# Tuning a minibinder against a ubiquitin-like domain protein

Our starting design was a 72-residue minibinder that laid two helices against a ubiquitin-like domain-containing protein from Rhamnaceae.

The target: MDSPSQEPKVIEVTIDWIGAPCSYKIKTSATVRELKKMIKDEFIIGIPVKKQDLEYNGEWLQDEAKLEDYGIDTDVDINLVRKIDLWIVKDKDEMSTYLMLVNETITVAKLKEIIAEQFGESNISWLRDNRNDIPLEDHMTLSHYGITENSEVKYFSD

The starting binder: GPRRPTREEAEIDAELNAQIDDLKDAYIDGEDFRKENGLSNDPARKALRAATRSALKELRGLKQARRERYEQ

The two are predicted to dock like this:
């Protein structure tokens, strides 16, 4: 009697991105990077591997690890969080514009923290959508305001 | 507060924003391409990035001048 537990299994991984699950068949011996390449290739607009964060049971999956290293040996659901590039613009100084990579699920409050840390500001008083000047509330996500890849966020620091 | 732009001014601003958006798309697409293909140090790609950034800087300077126009 052979020992099927020693052979790599083919499992179905359901990738949930923003509530839109897609399923893929993959070996448990595959790396996380290989899964990310499959995700990139299968979506109509491919999400670059370097802009994918995969989460399983509270852990962020590392590219070099195998799925089985995380105990993924049966059909599972994995959460996908996309990183997005945002243009961060200083209020009244369009020339002070910087590209920042953040998780697409980021809250306004967390973005303020990252901006303050990145630019050495002690306090970020407010953020606004740079397109329409709508102020962004701390507890809301950027996605609530339709702010996503390639969007501009304006900040003020007194 | 700042005055609202006229319809004609809004058309000029929309065209400027469209040009900025095109350069932003090109910049990000180039960054993604370089990172995915291991070309971060390729001289031609770095030169294109620099040219795109310089063009963005010029257009953002014009955008700044347009915003100041409405604040007077």
């Amino acid at each position: 009697m052979d020992s099927p537990s020693q052979e790599p299994k083919v499992i179905e991984v359901t990738i949930d991105w923003i509530g839109a699950p897609c399923s893929y068949k993959i070996k448990t011996s595959a790396t996380v990077r290989e899964l990310k390449k499959m995700i990139k290739d299968e979506f109509i607009i491919g999400i670059p591997v370097k802009k994918q964060d995969l989460e399983y049971n509270g852990e962020w999956l590392q590219d070099e690890a195998k799925l089985e290293d995380y105990g993924i040996d049966t059909d599972v659901d994995i959460n996908l969080v996309r990183k997005i590039d945002l243009w961060i613009v200083k209020d009244k100084d369009e020339m002070s514009t910087y590209l920042m990579l953040v998780n697409e699920t980021i809250t306004v409050a967390k973005l303020k923290e990252i901006i303050a840390e990145q630019f050495g500001e002690s306090n970020i008083s407010w953020l606004r959508d740079n397109r329409n000047d709508i102020p962004l509330e701390d507890h809301m996500t950027l996605s609530h305001y339709g702010i996503t890849e390639n969007s501009e966020v304006k900040y003020f620091s007194d | 507060g700042p005055r609202r732009p006229t319809r004609e001014e809004a058309e000029i601003d929309a065209e400027l924003n469209a040009q900025i958006d095109d350069l932003k798309d090109a910049y990000i697409d180039g960054e993604d391409f370089r990172k995915e293909n291991g070309l971060s140090n390729d001289p031609a790609r770095k030169a294109l990035r620099a040219a795109t950034r310089s063009a963005l800087k010029e257009l953002r300077g014009l955008k700044q001048a347009r915003r100041e126009r409405y604040e007077q």

On binder helix 1, K24, Y27 and I28 gathered around target W87, while D32, K35 and E36 met the loop carrying target K50 and K51. On helix 2, binder L56 also touched W87, and R60, K63 and R67 formed salt bridges with target E94.

Every verdict on binding here comes from a prediction of the interface, and the structures too were computed, never measured. Each new design was compared with the best so far, which we'll call the working design.

## I20R, K57S and K63N

We began with I20R on helix 1 and K57S and K63N on helix 2, and the design ranked far worse. It had no reliable placement on the target. Binder I20 had made no lasting contact, but K57 had leaned on target M95 and K63 had paired with E94. Losing that charge pair may have mattered, though no swap was isolated.

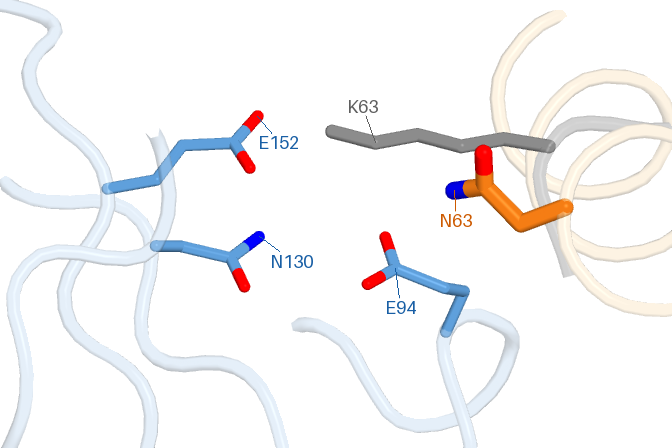
K63N laid onto the earlier pose near target E94, N130 and E152, with the old side chain gray, the new one orange and target residues blue. Dashes in these pictures mark polar contacts in a single prediction; the text goes by what most predictions agree on, which may be fewer bonds.

## Y27R and L56I

Y27R with L56I brought a large predicted loss. Both original residues had touched target W87, and binder Y27 had also reached L99. The model could not settle on a pose, perhaps because a charge and a reshaped side chain suited this hydrophobic patch poorly.

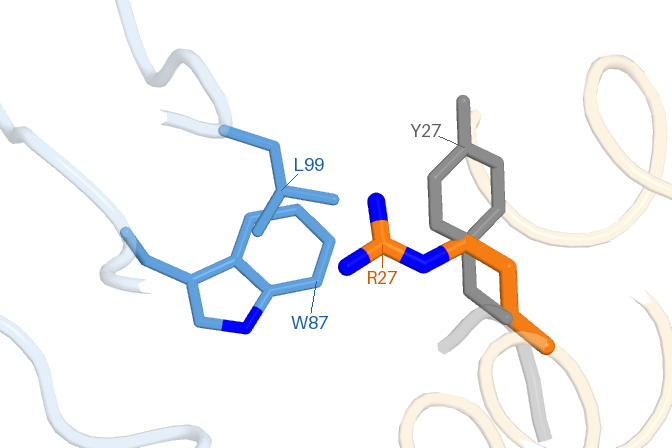
Y27R laid onto the earlier pose beside target W87 and L99.

## Y27F and L56V

With Y27F and L56V, predicted affinity again fell sharply, and no dependable pose emerged. Phenylalanine kept the ring but dropped the hydroxyl, while valine shortened the side chain facing target W87. Either could have been responsible.

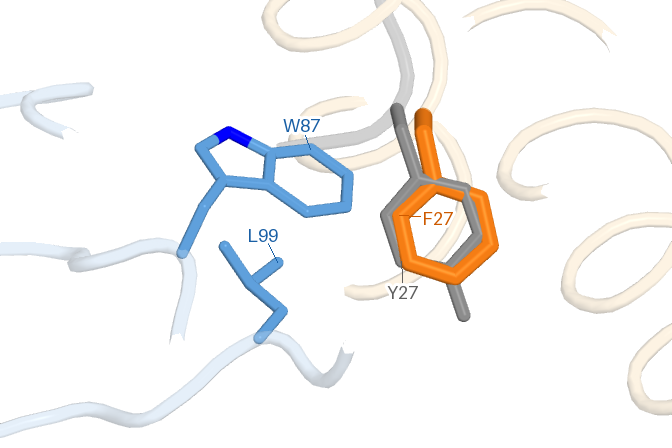
Y27F with target W87 and L99.

## K35A, L56I and Q64Y

K35A, L56I and Q64Y together scored far below the working design. Binder K35 had rested against target K50, L56 against W87, and Q64 had hydrogen-bonded to the backbone of K92 and E94. Tyrosine cannot reproduce glutamine's amide, but with the pose uncertain, the cause stayed open.

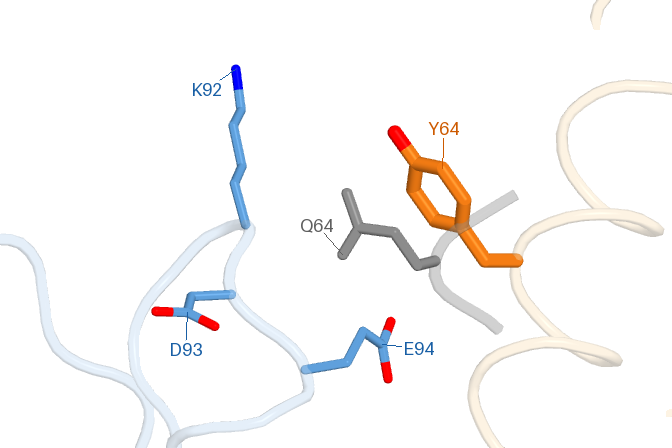
Q64Y with target K92, D93 and E94.

## D25R

D25R, alone on helix 1, ranked better and gave us a new working design. The aspartate had hydrogen-bonded to target N150, whereas the arginine only grazed E149 and N150. Binder Q64 also lost its bond to K92, and K63 its packing against E94. The contacts did not explain the gain, though removing a negative charge near target E149 may have helped.

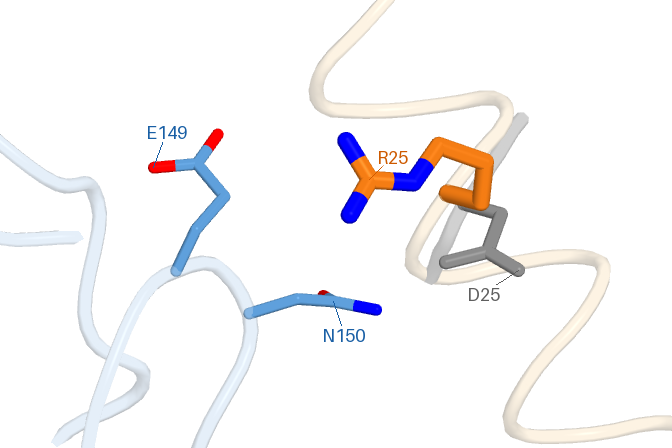
D25R with target E149 and N150.

## K24Q, I28K and D32W

Predicted affinity was much lower with K24Q, I28K and D32W on helix 1. Binder Q24 kept only a hydrogen bond to target E152 where there had been a salt bridge. K28 paired with target D85 and E149 but abandoned W87 and L99, and W32 traded a salt bridge to K51 for packing against K50, K51 and L101. The new contacts apparently could not replace the old.

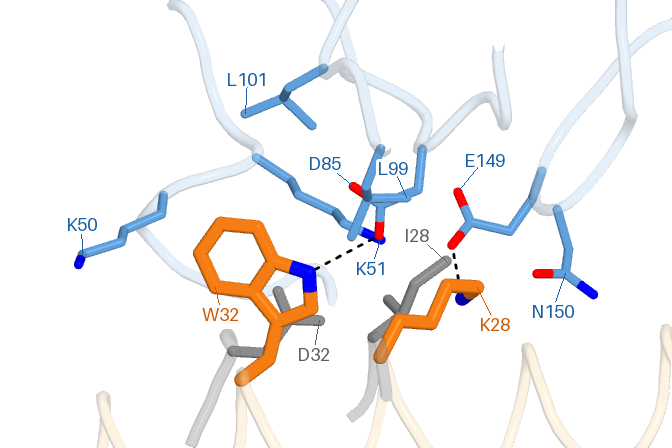
I28K and D32W with target K50, K51, D85, L99, L101, E149 and N150.

## R53A and R60D

On helix 2, R53A with R60D ranked far worse, leaving no trustworthy pose. Binder R53 had no persistent partner, but R60 had formed salt bridges with target E94 and E152. Placing an acid between those acids was the likelier problem.

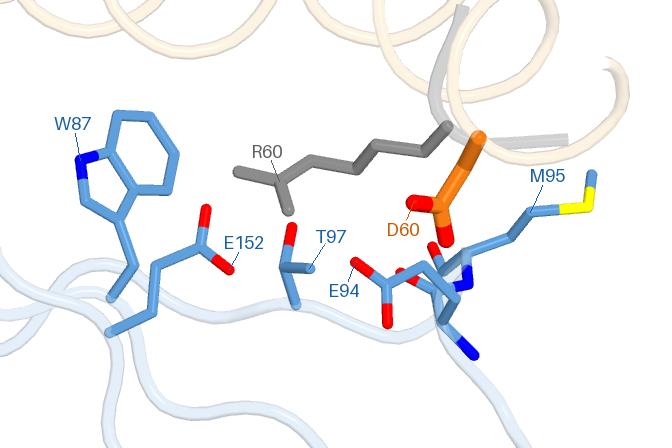
R60D laid onto the earlier pose among target W87, E94, M95, T97 and E152.

## Y27M

The single swap Y27M produced a large predicted loss. Methionine still touched target W87 but no longer reached L99, suggesting that tyrosine's broad ring spanned this patch better than a flexible chain.

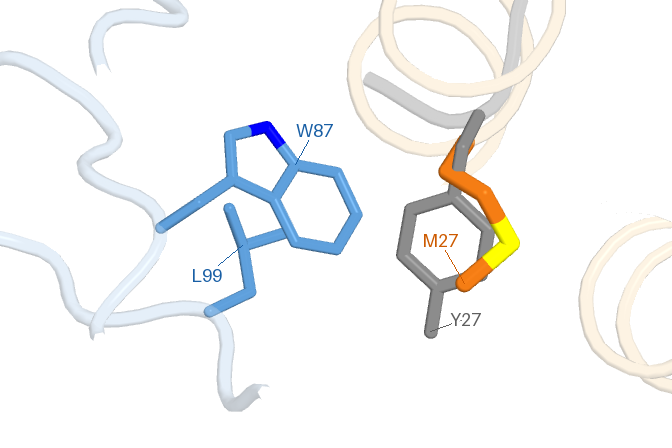
Y27M with target W87 and L99.

## K57Q and K63R

With K57Q and K63R on helix 2, predicted affinity rose, and we carried both forward. Binder Q57 kept the contact with target M95, while R63 paired with E152 as well as E94, as arginine's wide charged tip allows. Elsewhere, binder Q64 and E71 engaged target K92, and R67 hydrogen-bonded to N130. The arginine offered a plausible explanation, but the swaps shared the credit.

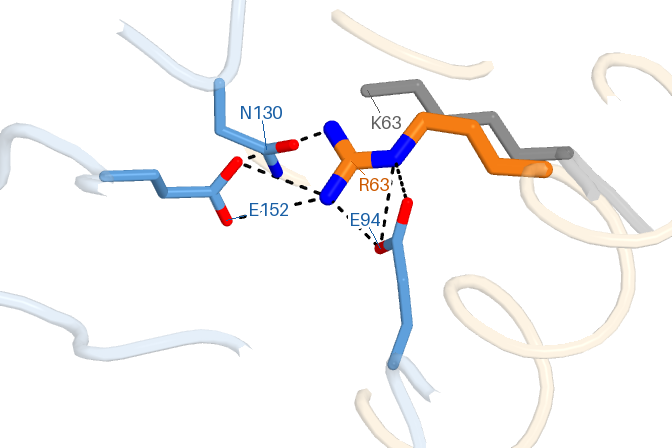
K63R with target E94, N130 and E152.

## K24R, R60F and R67A

Next came K24R, R60F and R67A, which scored far below the working design. Binder R24 largely preserved the lysine's contacts. F60, however, gave up the salt bridge to target E152, and A67 let go of E94 and N130. Stripping positive charge from helix 2 probably drove the loss.

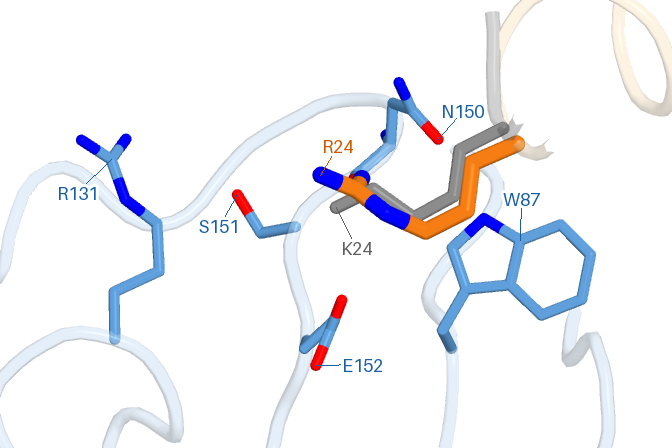
K24R with target W87, R131, N150, S151 and E152.

## E31N, K35D and R53L

E31N and K35D on helix 1, with R53L on helix 2, gave a predicted gain, and all joined the working design. Binder K35 had sat beside target K50, like charge against like; D35 made a salt bridge there instead. N31 merely brushed K50 and L99, and position 53 still had no regular partner. The charge reversal looked the likeliest contributor, though it was not tested alone.

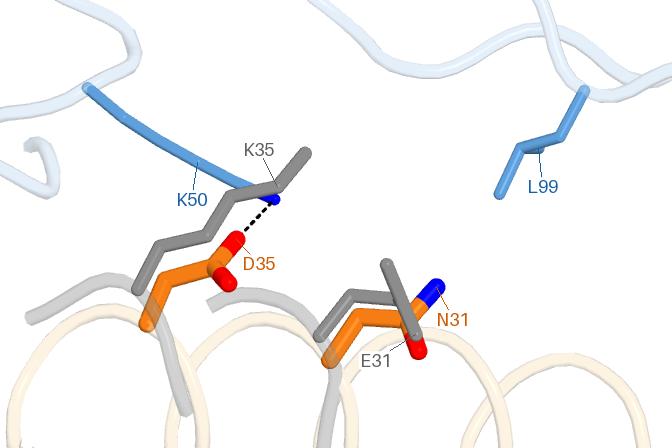
K35D and E31N with target K50 and L99.

## N31S

N31S ranked worse. The shorter serine still skimmed target K50 but lost the faint touch on L99, while binder E71 regained a salt bridge to K92 lost in the previous step. Such marginal changes did not clearly explain the result.

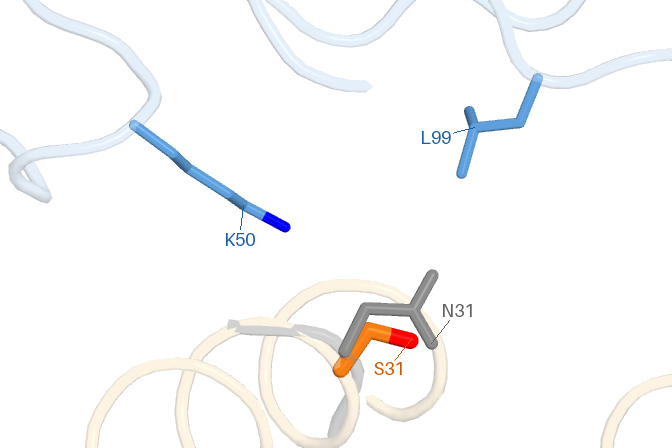
N31S with target K50 and L99.

## Q57H

Q57H left predicted affinity about level, so we kept glutamine. Both side chains lay against target M95, suggesting some freedom at this helix 2 position.

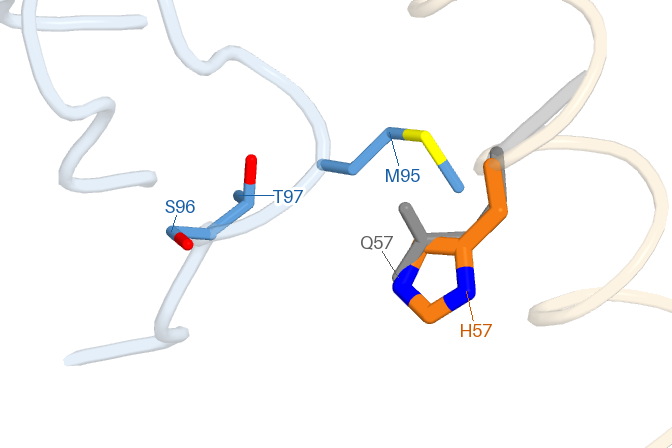
Q57H with target M95, S96 and T97.

## L59T

L59T on helix 2 caused a large predicted loss. Neither residue held a contact with the target, yet binder D35 and E36 lost their packing against target K50 and K40. Threonine is smaller and less suited to helices, so it may have unsettled the binder's own fold.

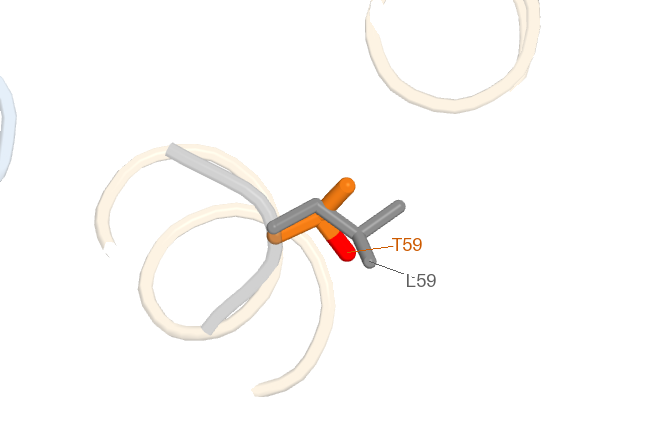
L59T, with no target residue close enough to be drawn.

## D35E

D35E ranked about the same, and aspartate stayed. The longer glutamate kept both the packing and the salt bridge with target K50, so side-chain length seemed to matter little.

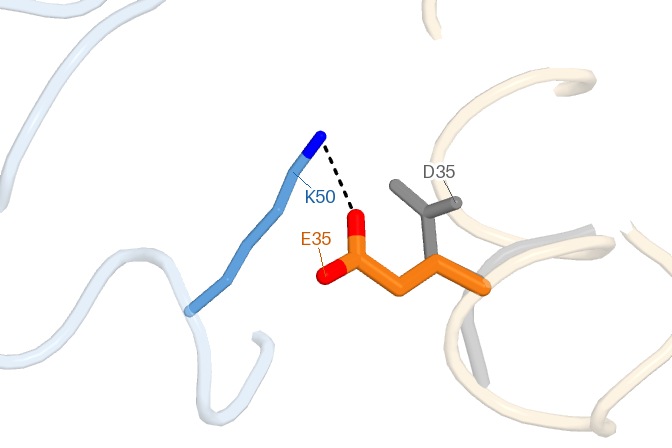
D35E with target K50.

## R63Q and R67I

Under R63Q and R67I, predicted affinity fell steeply, and the model found no convincing pose. Both binder arginines had paired with target E94, with R63 also reaching E152 and R67 bonding to N130. Neutral replacements presumably left that acidic patch unmatched.

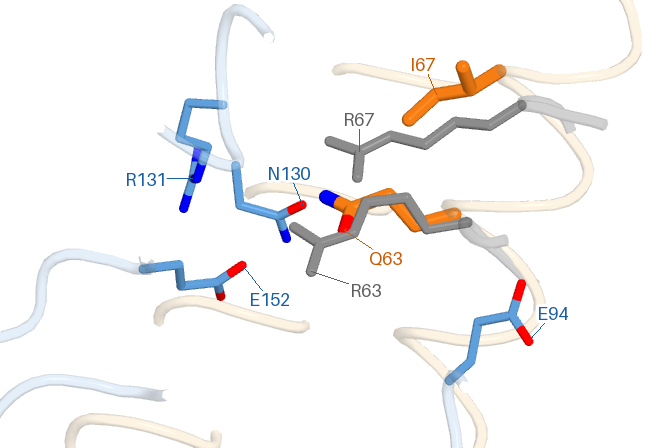
R67I and R63Q with target E94, N130, R131 and E152.

## What this target wants

The best design carried D25R, E31N, K35D, R53L, K57Q and K63R. It ranked far better than the start, with a confidently predicted interface.

Its sequence: GPRRPTREEAEIDAELNAQIDDLKRAYIDGNDFRDENGLSNDPARKALRAATLSALQELRGLRQARRERYEQ

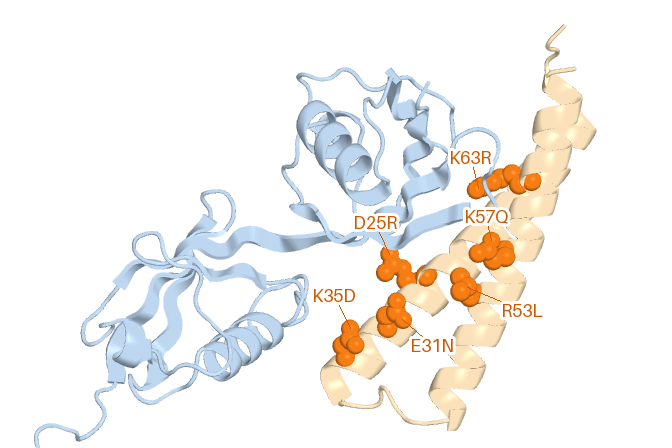
The final complex, with the target pale blue, the binder pale orange and side chains that differ from the start as orange spheres.

The predictions favored a hydrophobic center, with binder Y27 and I28 covering target W87 and L99, and L56 alongside W87. The evidence was most direct for tyrosine at 27, since the others changed only in combination.

Around that center, they favored matched charges: positive binder residues at 24, 60, 63 and 67 facing target E94 and E152, and acids at 32 and 35 facing K50 and K51. Binder Q64 supplied hydrogen bonds to the target's backbone. Arginine was preferred to aspartate at 25, and asparagine to serine at 31, while 35 accepted either acid and 57 took glutamine or histidine.

The predictions argued against disturbing the packing around target W87, neutralizing or reversing the positive face of helix 2, and replacing binder L59 with threonine, even though that position lay outside the interface.